# Nanobody variants against a RelE/ParE family toxin

The target was a type II toxin-antitoxin system RelE/ParE family toxin from Actinomycetes, possibly a single domain of it.

Target sequence: MSDQSYRIEVSGSAMRALSRLPEKMADAVLRFLDGPLTENPMRVTKPLGAELDSMRSGYVGIAYRVLVRIDEDKRVVQVMRIAHRADAYRPF

Starting nanobody, numbered sequentially along the chain: QVKLQESGGGLVQPGGSLRLSCASSVPGVPFYYMGWYRQAPGKQRELVAGIFSYGNTIYADSVKGRFTISRDDAKNTVFLQMNSLTTEDTAVYYCNAYVERGGRTTSYWGQGTQVTVSS

Co-folded model of the target and the binder:
């Protein structure tokens, strides 16, 4: 199978969260999206369980989480949530 | 230092189109991300569209299908094509770019350009 980059889609709520991040945190999230997440989303995220078992979590610094769904067949990563770790894992 | 300059704003009727430009004053400066943000009076700033160095784009739901972000590296410029404008698109539009040099990241903002959609 080809080792090609993934396409990134960002949900409306994740777009709003990104808009409100402090500049340094926005930088860190954007770097994560443009590099590691695009290149190898499975390697840079951890599977979640329970009510979130369709999702995976990427870590951006110690405080922030990027929750995604990965469609490996279409090579699409849907960014569903960008949030502080204290709130990131609440049910949708 | 990188300096960003927006242009292309103005007054337009509903249903009309505008094309915003964001040009870097320093040729050949590599940004890994550029975003267009907007802010209407009394509202929070919101990200409208973004483009990454390798071509991935993101769009707010409210503009998807109507707005297109693109880049022209030869002109060191990023564009926002805005079609089917409505009064809800009235705002000051800012470009924002993130540039990496020597392991350091710096972000830059333009001065903003006013877009007014009114009959």
């Amino acid at each position: 199978m080809s080792d090609q980059s993934y396409r990134i889609e960002v949900s409306g709520s994740a777009m709003r969260a990104l808009s409100r991040l402090p500049e340094k945190m926005a930088d860190a999230v954007l770097r994560f999206l443009d590099g590691p997440l695009t290149e190898n989303p499975m390697r840079v995220t951890k599977p979640l369980g329970a009510e979130l078992d369709s999702m995976r979590s990427g870590y951006v610094g110690i405080a922030y989480r990027v929750l995604v769904r990965i469609d490996e067949d279409k090579r699409v990563v849907q960014v569903m949530r960008i949030a502080h770790r204290a709130d990131a894992y609440r049910p949708f | 230092q990188v300096k960003l300059q927006e242009s292309g704003g103005g007054l337009v009727q509903p249903g009309g189109s505008l094309r915003l430009s964001c040009a870097s004053s320093v040729p050949g400066v590599p940004f890994y991300y550029m975003g267009w943000y907007r802010q209407a009076p009394g509202k929070q700033r919101e990200l409208v569209a973004g483009i990454f160095s390798y071509g991935n784009t993101i769009y707010a739901d409210s503009v998807k299908g109507r707005f297109t972000i693109s880049r022209d590296d030869a002109k060191n410029t990023v564009f926002l094509q805005m079609n089917s404008l409505t009064t809800e698109d009235t705002a000051v539009y800012y470009c924002n770019a993130y540039v990496e040099r020597g392991g350091r990241t710096t972000s830059y903002w333009g001065q903003g350009t006013q877009v007014t959609v009114s009959s």

All structures and outcomes here came from computation, with no affinity measured.

## 1. Y32F

The first swap was Y32F, and predicted binding worsened sharply. In CDR1, Y32 had hydrogen-bonded to the target's D27 and rested against L30 and R31 on the same helix. Phenylalanine kept the ring without the hydroxyl, and the variant could not be placed reliably on the target. The starting interface may have depended on that polar link. The starting design remained the running best.

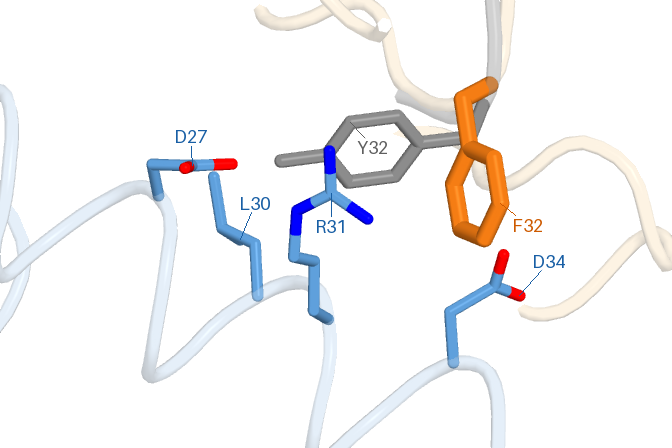
Y32F is overlaid on the earlier pose near target D27, L30, R31 and D34, with the old side chain gray, the new one orange and target residues blue. The close-ups each come from a single predicted structure, whose polar contacts are dashed; the text counts only contacts that most of the models share.

## 2. S53A+Y59W+Y98Q+T105E

Within the binder, S53A+Y59W+Y98Q+T105E greatly decreased predicted affinity. S53 had hydrogen-bonded to target D34, Y98 had covered D27 and L30, and T105 had touched D27 and bonded to R31. Y59 had only grazed V10 and M15. No dependable pose emerged, so the damage could not be traced to any one swap, and all were dropped.

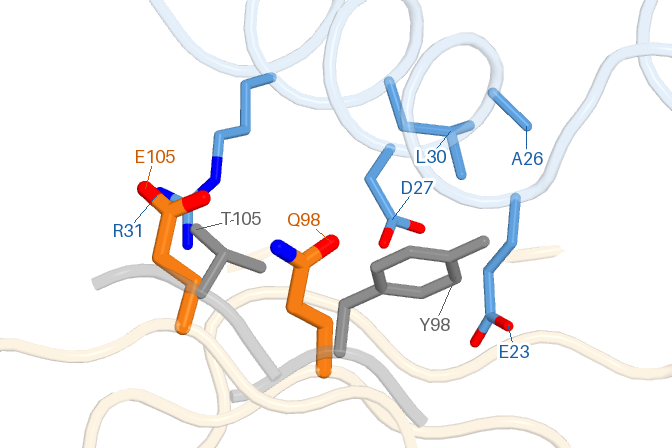
Y98Q and T105E are shown with target E23, A26, D27, L30 and R31.

## 3. E100H

Against the target, the E100H form was predicted to perform on a par with the running best. In CDR3, histidine replaced a salt bridge to target R31 with a hydrogen bond and packing. Binder T105 lost its bond to R31, while N56 gained bonds to the target's Y6 backbone and T38. These changes apparently balanced, and the swap was not kept.

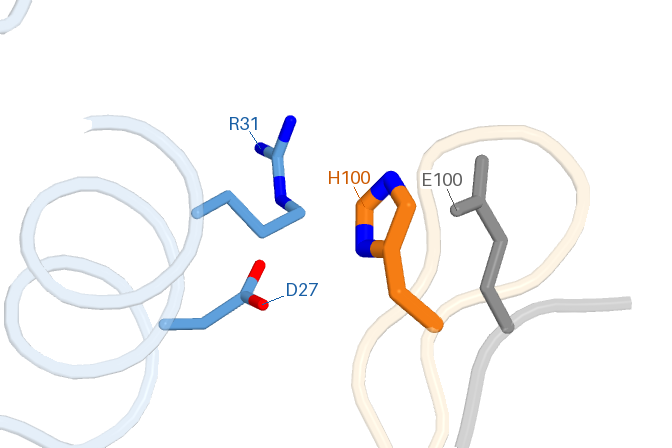
E100H is shown with target D27 and R31.

## 4. Y54R

With Y54R, modelled recognition of the target improved. The CDR2 tyrosine had scarcely reached target D34. Arginine lay along D34 and E39, hydrogen-bonded to the D34 backbone and formed a salt bridge with E39, while binder F52 and I58 settled against target I8. A long, positive side chain probably suited this acidic stretch. The variant became the running best.

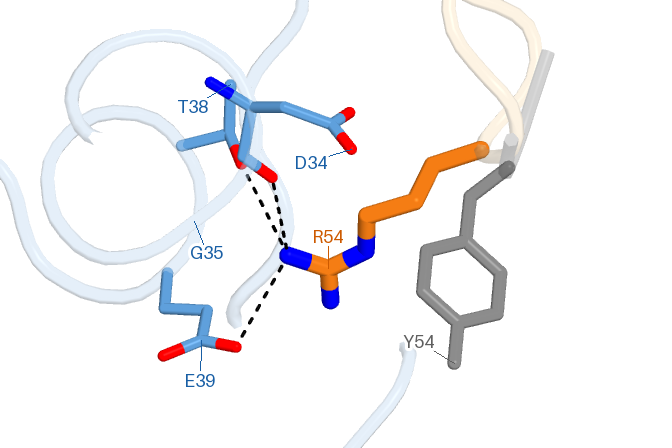
Y54R is shown with target D34, G35, T38 and E39.

## 5. Y98R

Next came Y98R, and predicted binding improved. Like the tyrosine, the CDR3 arginine packed against target D27 and L30, but it also formed salt bridges with E23 and D27, a helical turn apart. Binder W109 gained a hydrogen bond to E23 as S107 stopped packing there. Adding complementary charge while preserving the packing was the likely benefit, and R98 was carried forward.

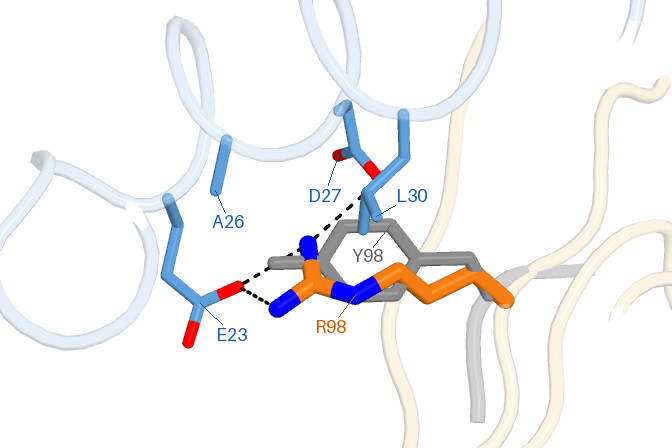
Y98R is shown with target E23, A26, D27 and L30.

## 6. N56V

The N56V swap cut the binder's predicted affinity steeply. In CDR2, N56 had hydrogen-bonded to the backbone of target Y6 and I8 and lain against R7 and I8, at the start of a strand. Valine retained only the I8 packing, and binder F52 and R54 lost packing on I8 and D34, respectively. A short, branched side chain with no polar group seemed unable to hold this edge. N56 stayed.

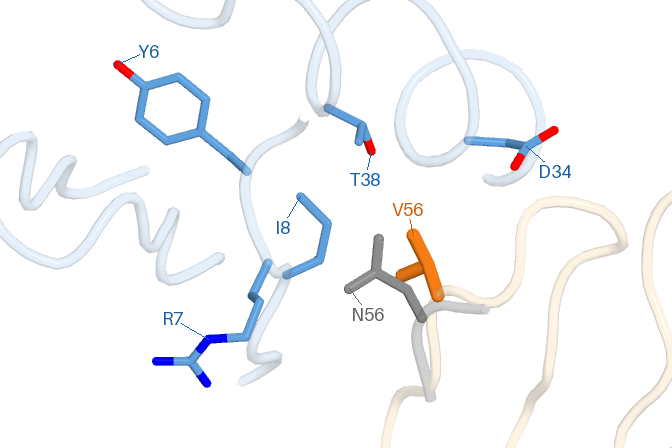
N56V is shown with target Y6, R7, I8, D34 and T38.

## 7. Y32F+Y33F+E100H+T105D

The Y32F+Y33F+E100H+T105D form performed better than the running best in the predictions. F32 gave up the bond to target D27 but stayed on L30 and R31, and F33 still touched L30. H100 hydrogen-bonded to R31, and D105 took over the salt bridge to it, despite sitting near the like-charged D27. Binder S53 regained its bond to D34, while S107 and W109 lost theirs to E23.

All four swaps were kept, with none individually credited. Y32F had been very damaging alone in the starting design, so its effect evidently depended on the surrounding sequence.

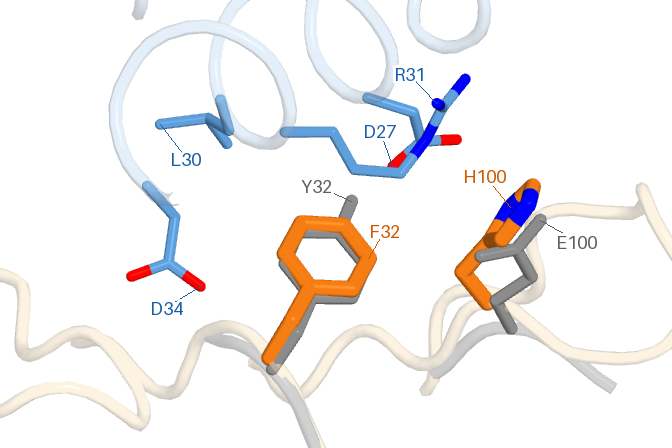
Y32F and E100H are shown with target D27, L30, R31 and D34.

## 8. Y59F+R98Y+H100E+S107R

Once Y59F+R98Y+H100E+S107R was made, predicted recognition deteriorated. Y98 merely packed against target D27, losing the salt bridges and the L30 contact, and E100 had no lasting partner where histidine had held R31. R107 bridged to E23 and D27 instead, and F59 stayed peripheral. Supplying the positive charge from position 107 apparently did not offset the losses, and the variant was discarded.

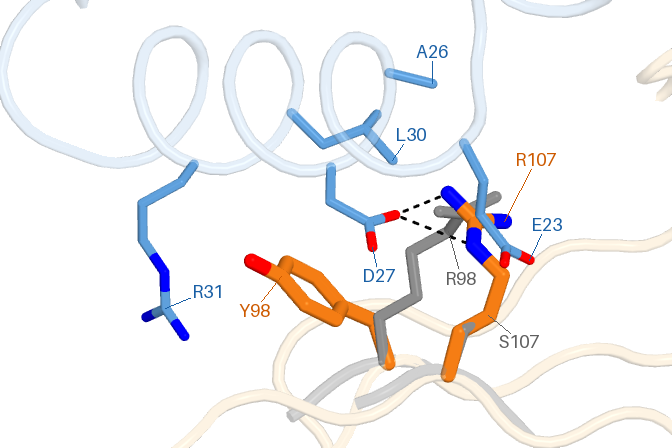
R98Y and S107R are shown with target E23, A26, D27, L30 and R31.

## 9. F52L+R54H+Y59M+D105Y

For F52L+R54H+Y59M+D105Y, computed binding worsened. L52 kept target L33 and D34 but lost I8 and L30, and M59 hardly touched the target. H54 hydrogen-bonded to D34 without bridging to E39. Y105 turned to E23 and D27, abandoning the R31 salt bridge, and binder R98 lost its bridge to D27. The loss of charge pairing was a plausible cause, though no swap was isolated. None was kept.

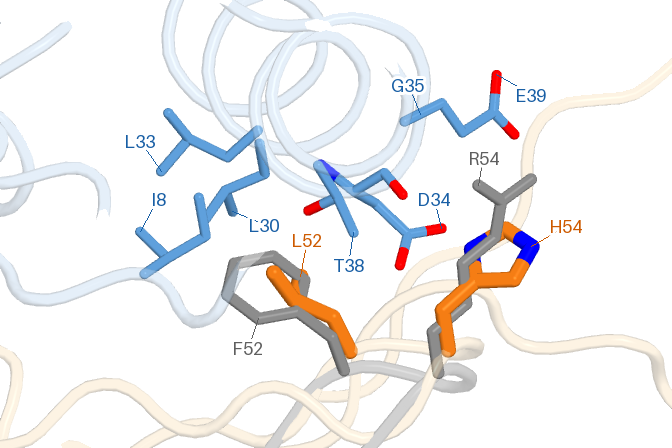
R54H and F52L are shown with target I8, L30, L33, D34, G35, T38 and E39.

## 10. T106N

Within the binder, T106N left predicted affinity essentially unaltered. Neither side chain at this CDR3 position engaged the target consistently, which probably explained the indifference, although neighboring S107 picked up a hydrogen bond to target E23. T106 was retained.

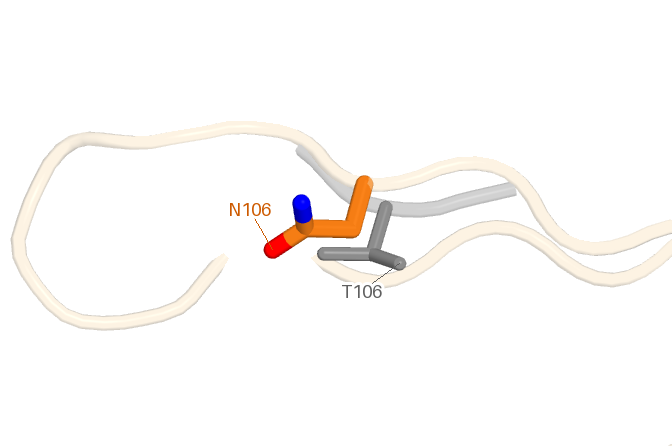
T106N is shown with no target residue close enough to be drawn.

## 11. S107L

The S107L form was modelled as roughly equal to the running best. Serine had only brushed target E23 and D27. Leucine packed against E23, and binder F32 reached D27. A nonpolar contact with a charged residue presumably offered little, and S107 stayed.

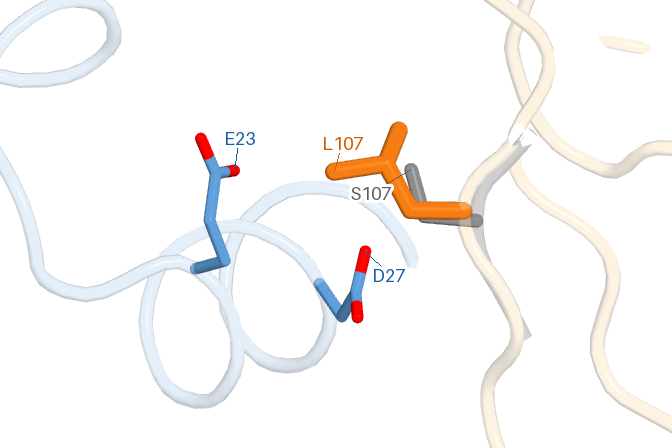
S107L is shown with target E23 and D27.

## 12. F52L

With F52L alone, predicted recognition continued much as before. The smaller CDR2 side chain left target I8 and L30 but held L33 and D34. Meanwhile binder F32 reached D27, the S53 backbone bonded to D34, and R54 touched T38. The ring seemed dispensable, which suggested that the other swaps had driven the decline in variant 9. The running best was unchanged.

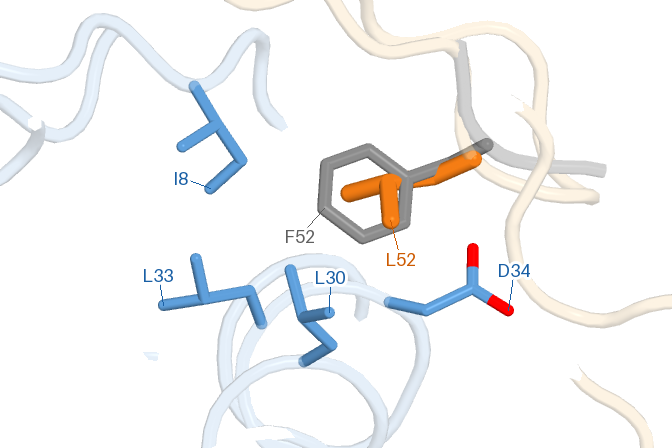
F52L is shown with target I8, L30, L33 and D34.

## 13. I58Y

The next swap was I58Y, and predicted binding fell markedly. Tyrosine touched the same hydrophobic target residues as the CDR2 isoleucine: I8, V10 and M15. Around it, however, binder F52 lost L33, S53 lost its bond to D34, and N56 lost its bond to the Y6 backbone. The bulky ring may have pushed the loop out of position. It was not kept.

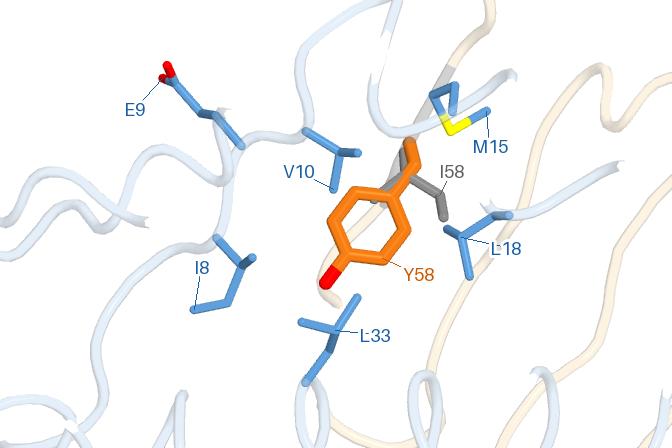
I58Y is shown with target I8, E9, V10, M15, L18 and L33.

## 14. S53G

The S53G swap did not appreciably alter the binder's predicted affinity. Glycine gave up the CDR2 serine's hydrogen bond to target D34 and made only glancing contact, while binder F32 gained packing on D27. That bond appeared to matter little here. S53 remained.

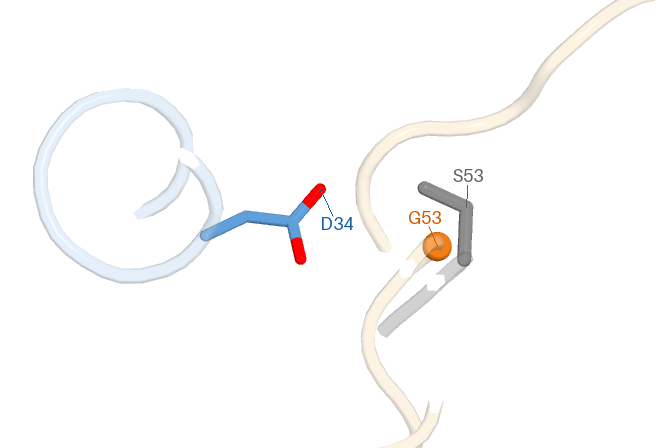
S53G is shown with target D34.

## 15. V29T+F52L+N56Y+I58M

Against the target, V29T+F52L+N56Y+I58M was predicted to outperform the running best. Y56 traded asparagine's bonds to the target backbone for a hydrogen bond to S5 and packing along Y6, R7 and I8. M58 left I8, kept V10 and M15, and extended to L30, which L52 vacated while holding I8, L33 and D34. Position 29 stayed clear of the target. Binder F32 spread onto D27 and D34, although R54 and D105 lost some packing.

Since F52L alone had been neutral, the fit of Y56 and M58 was a plausible but unseparated source of the gain. All four swaps were carried forward.

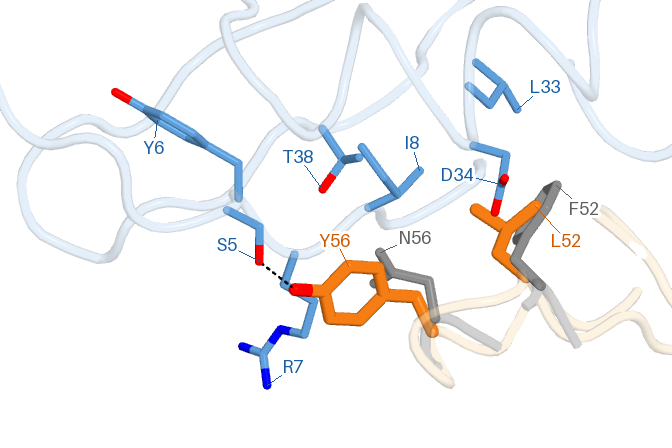
N56Y and F52L are shown with target S5, Y6, R7, I8, L33, D34 and T38.

## 16. F32I

When F32I was made, modelled recognition held about level. Isoleucine kept target R31 and D34 but lost D27 and L30, and binder M58 also slipped off L30. The contacts did not explain why these losses cost so little. F32 stayed.

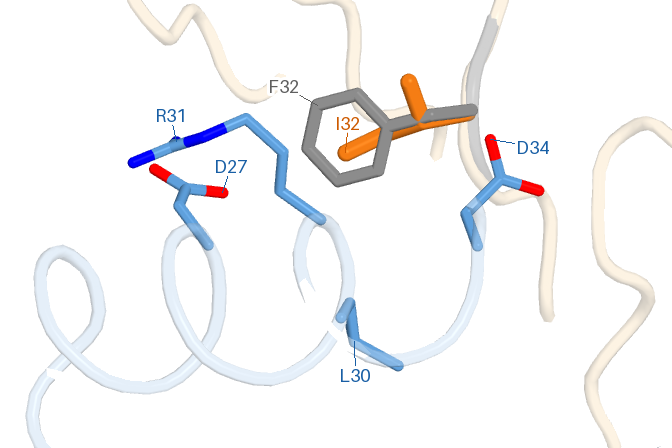
F32I is shown with target D27, L30, R31 and D34.

## 17. F33L+L52E+T57V+S107R

For F33L+L52E+T57V+S107R, predicted binding worsened drastically. Binder F33 had rested on target L30, and L52 on target I8, L33 and D34, whereas T57 and S107 had been marginal. The variant had no trustworthy pose. A glutamate among hydrophobic residues and beside the acidic D34 was a reasonable suspect, but it was not tested alone. The set was dropped.

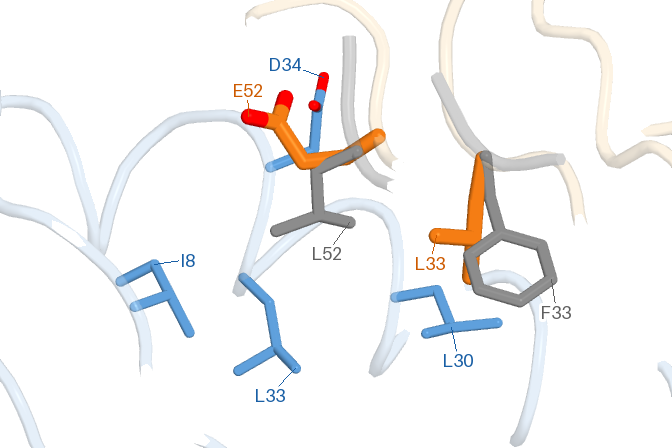
L52E and F33L are overlaid on the earlier pose near target I8, L30, L33 and D34.

## 18. F32L+R54V+M58L+D105E

Within the binder, F32L+R54V+M58L+D105E substantially lowered predicted affinity. L32 lost target D27, V54 touched only D34 and could not bridge to E39, and L58 retained only M15. E105 kept its charge but found no stable partner, forfeiting the R31 salt bridge. Binder Y56 also lost its hold on target S5 and Y6. These scattered losses probably added up, and the running best stood.

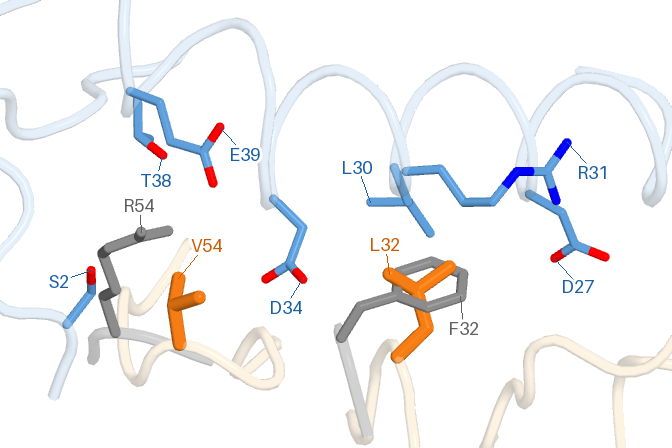
F32L and R54V are shown with target S2, D27, L30, R31, D34, T38 and E39.

## The final design and what the target favored

Variant 15 was the best overall, with a confidently modelled interface and far better predicted binding than the start. It carried V29T+Y32F+Y33F+F52L+Y54R+N56Y+I58M+Y98R+E100H+T105D.

Final sequence: QVKLQESGGGLVQPGGSLRLSCASSVPGTPFFFMGWYRQAPGKQRELVAGILSRGYTMYADSVKGRFTISRDDAKNTVFLQMNSLTTEDTAVYYCNARVHRGGRDTSYWGQGTQVTVSS

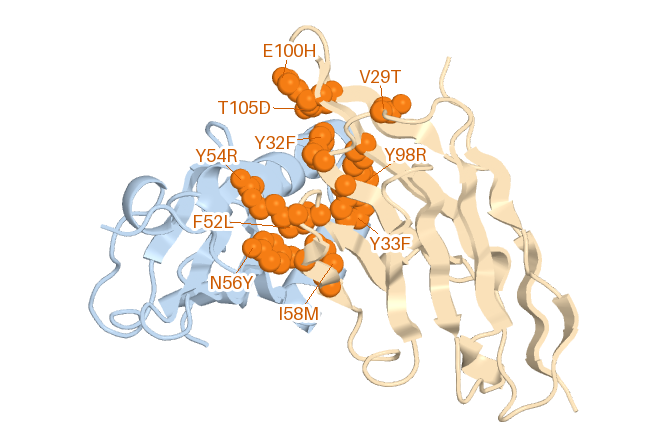
The whole final complex is shown with the target pale blue, the binder pale orange and the side chains that differ from the start as orange spheres.

The clearest preference in the predictions was for arginine at binder positions 54 and 98, facing target E39 and the E23/D27 pair. Each helped as a single swap. Target R31 was well served by binder H100 with D105, although that pair was favored only as part of a larger change.

Between these charged sites, the predictions favored nonpolar cover: phenylalanine at binder positions 32 and 33 over target L30, leucine or phenylalanine at 52 against target L33, and isoleucine or methionine at 58 on V10 and M15. Isoleucine also served at 32 in the final setting. Framework L47, never varied, sat on target M15 and L18. Binder position 56 suited asparagine or tyrosine, both able to hydrogen-bond and pack along the target's S5 to I8 stretch. Positions 53, 106 and 107 tolerated the single swaps tried, without gain.

The predictions argued against valine at 56, tyrosine at 58, and removing the Y32 hydroxyl from the otherwise unchanged starting design. Less certainly, because the evidence came from combined swaps, they disfavored an acid at 52 and giving up either arginine or D105.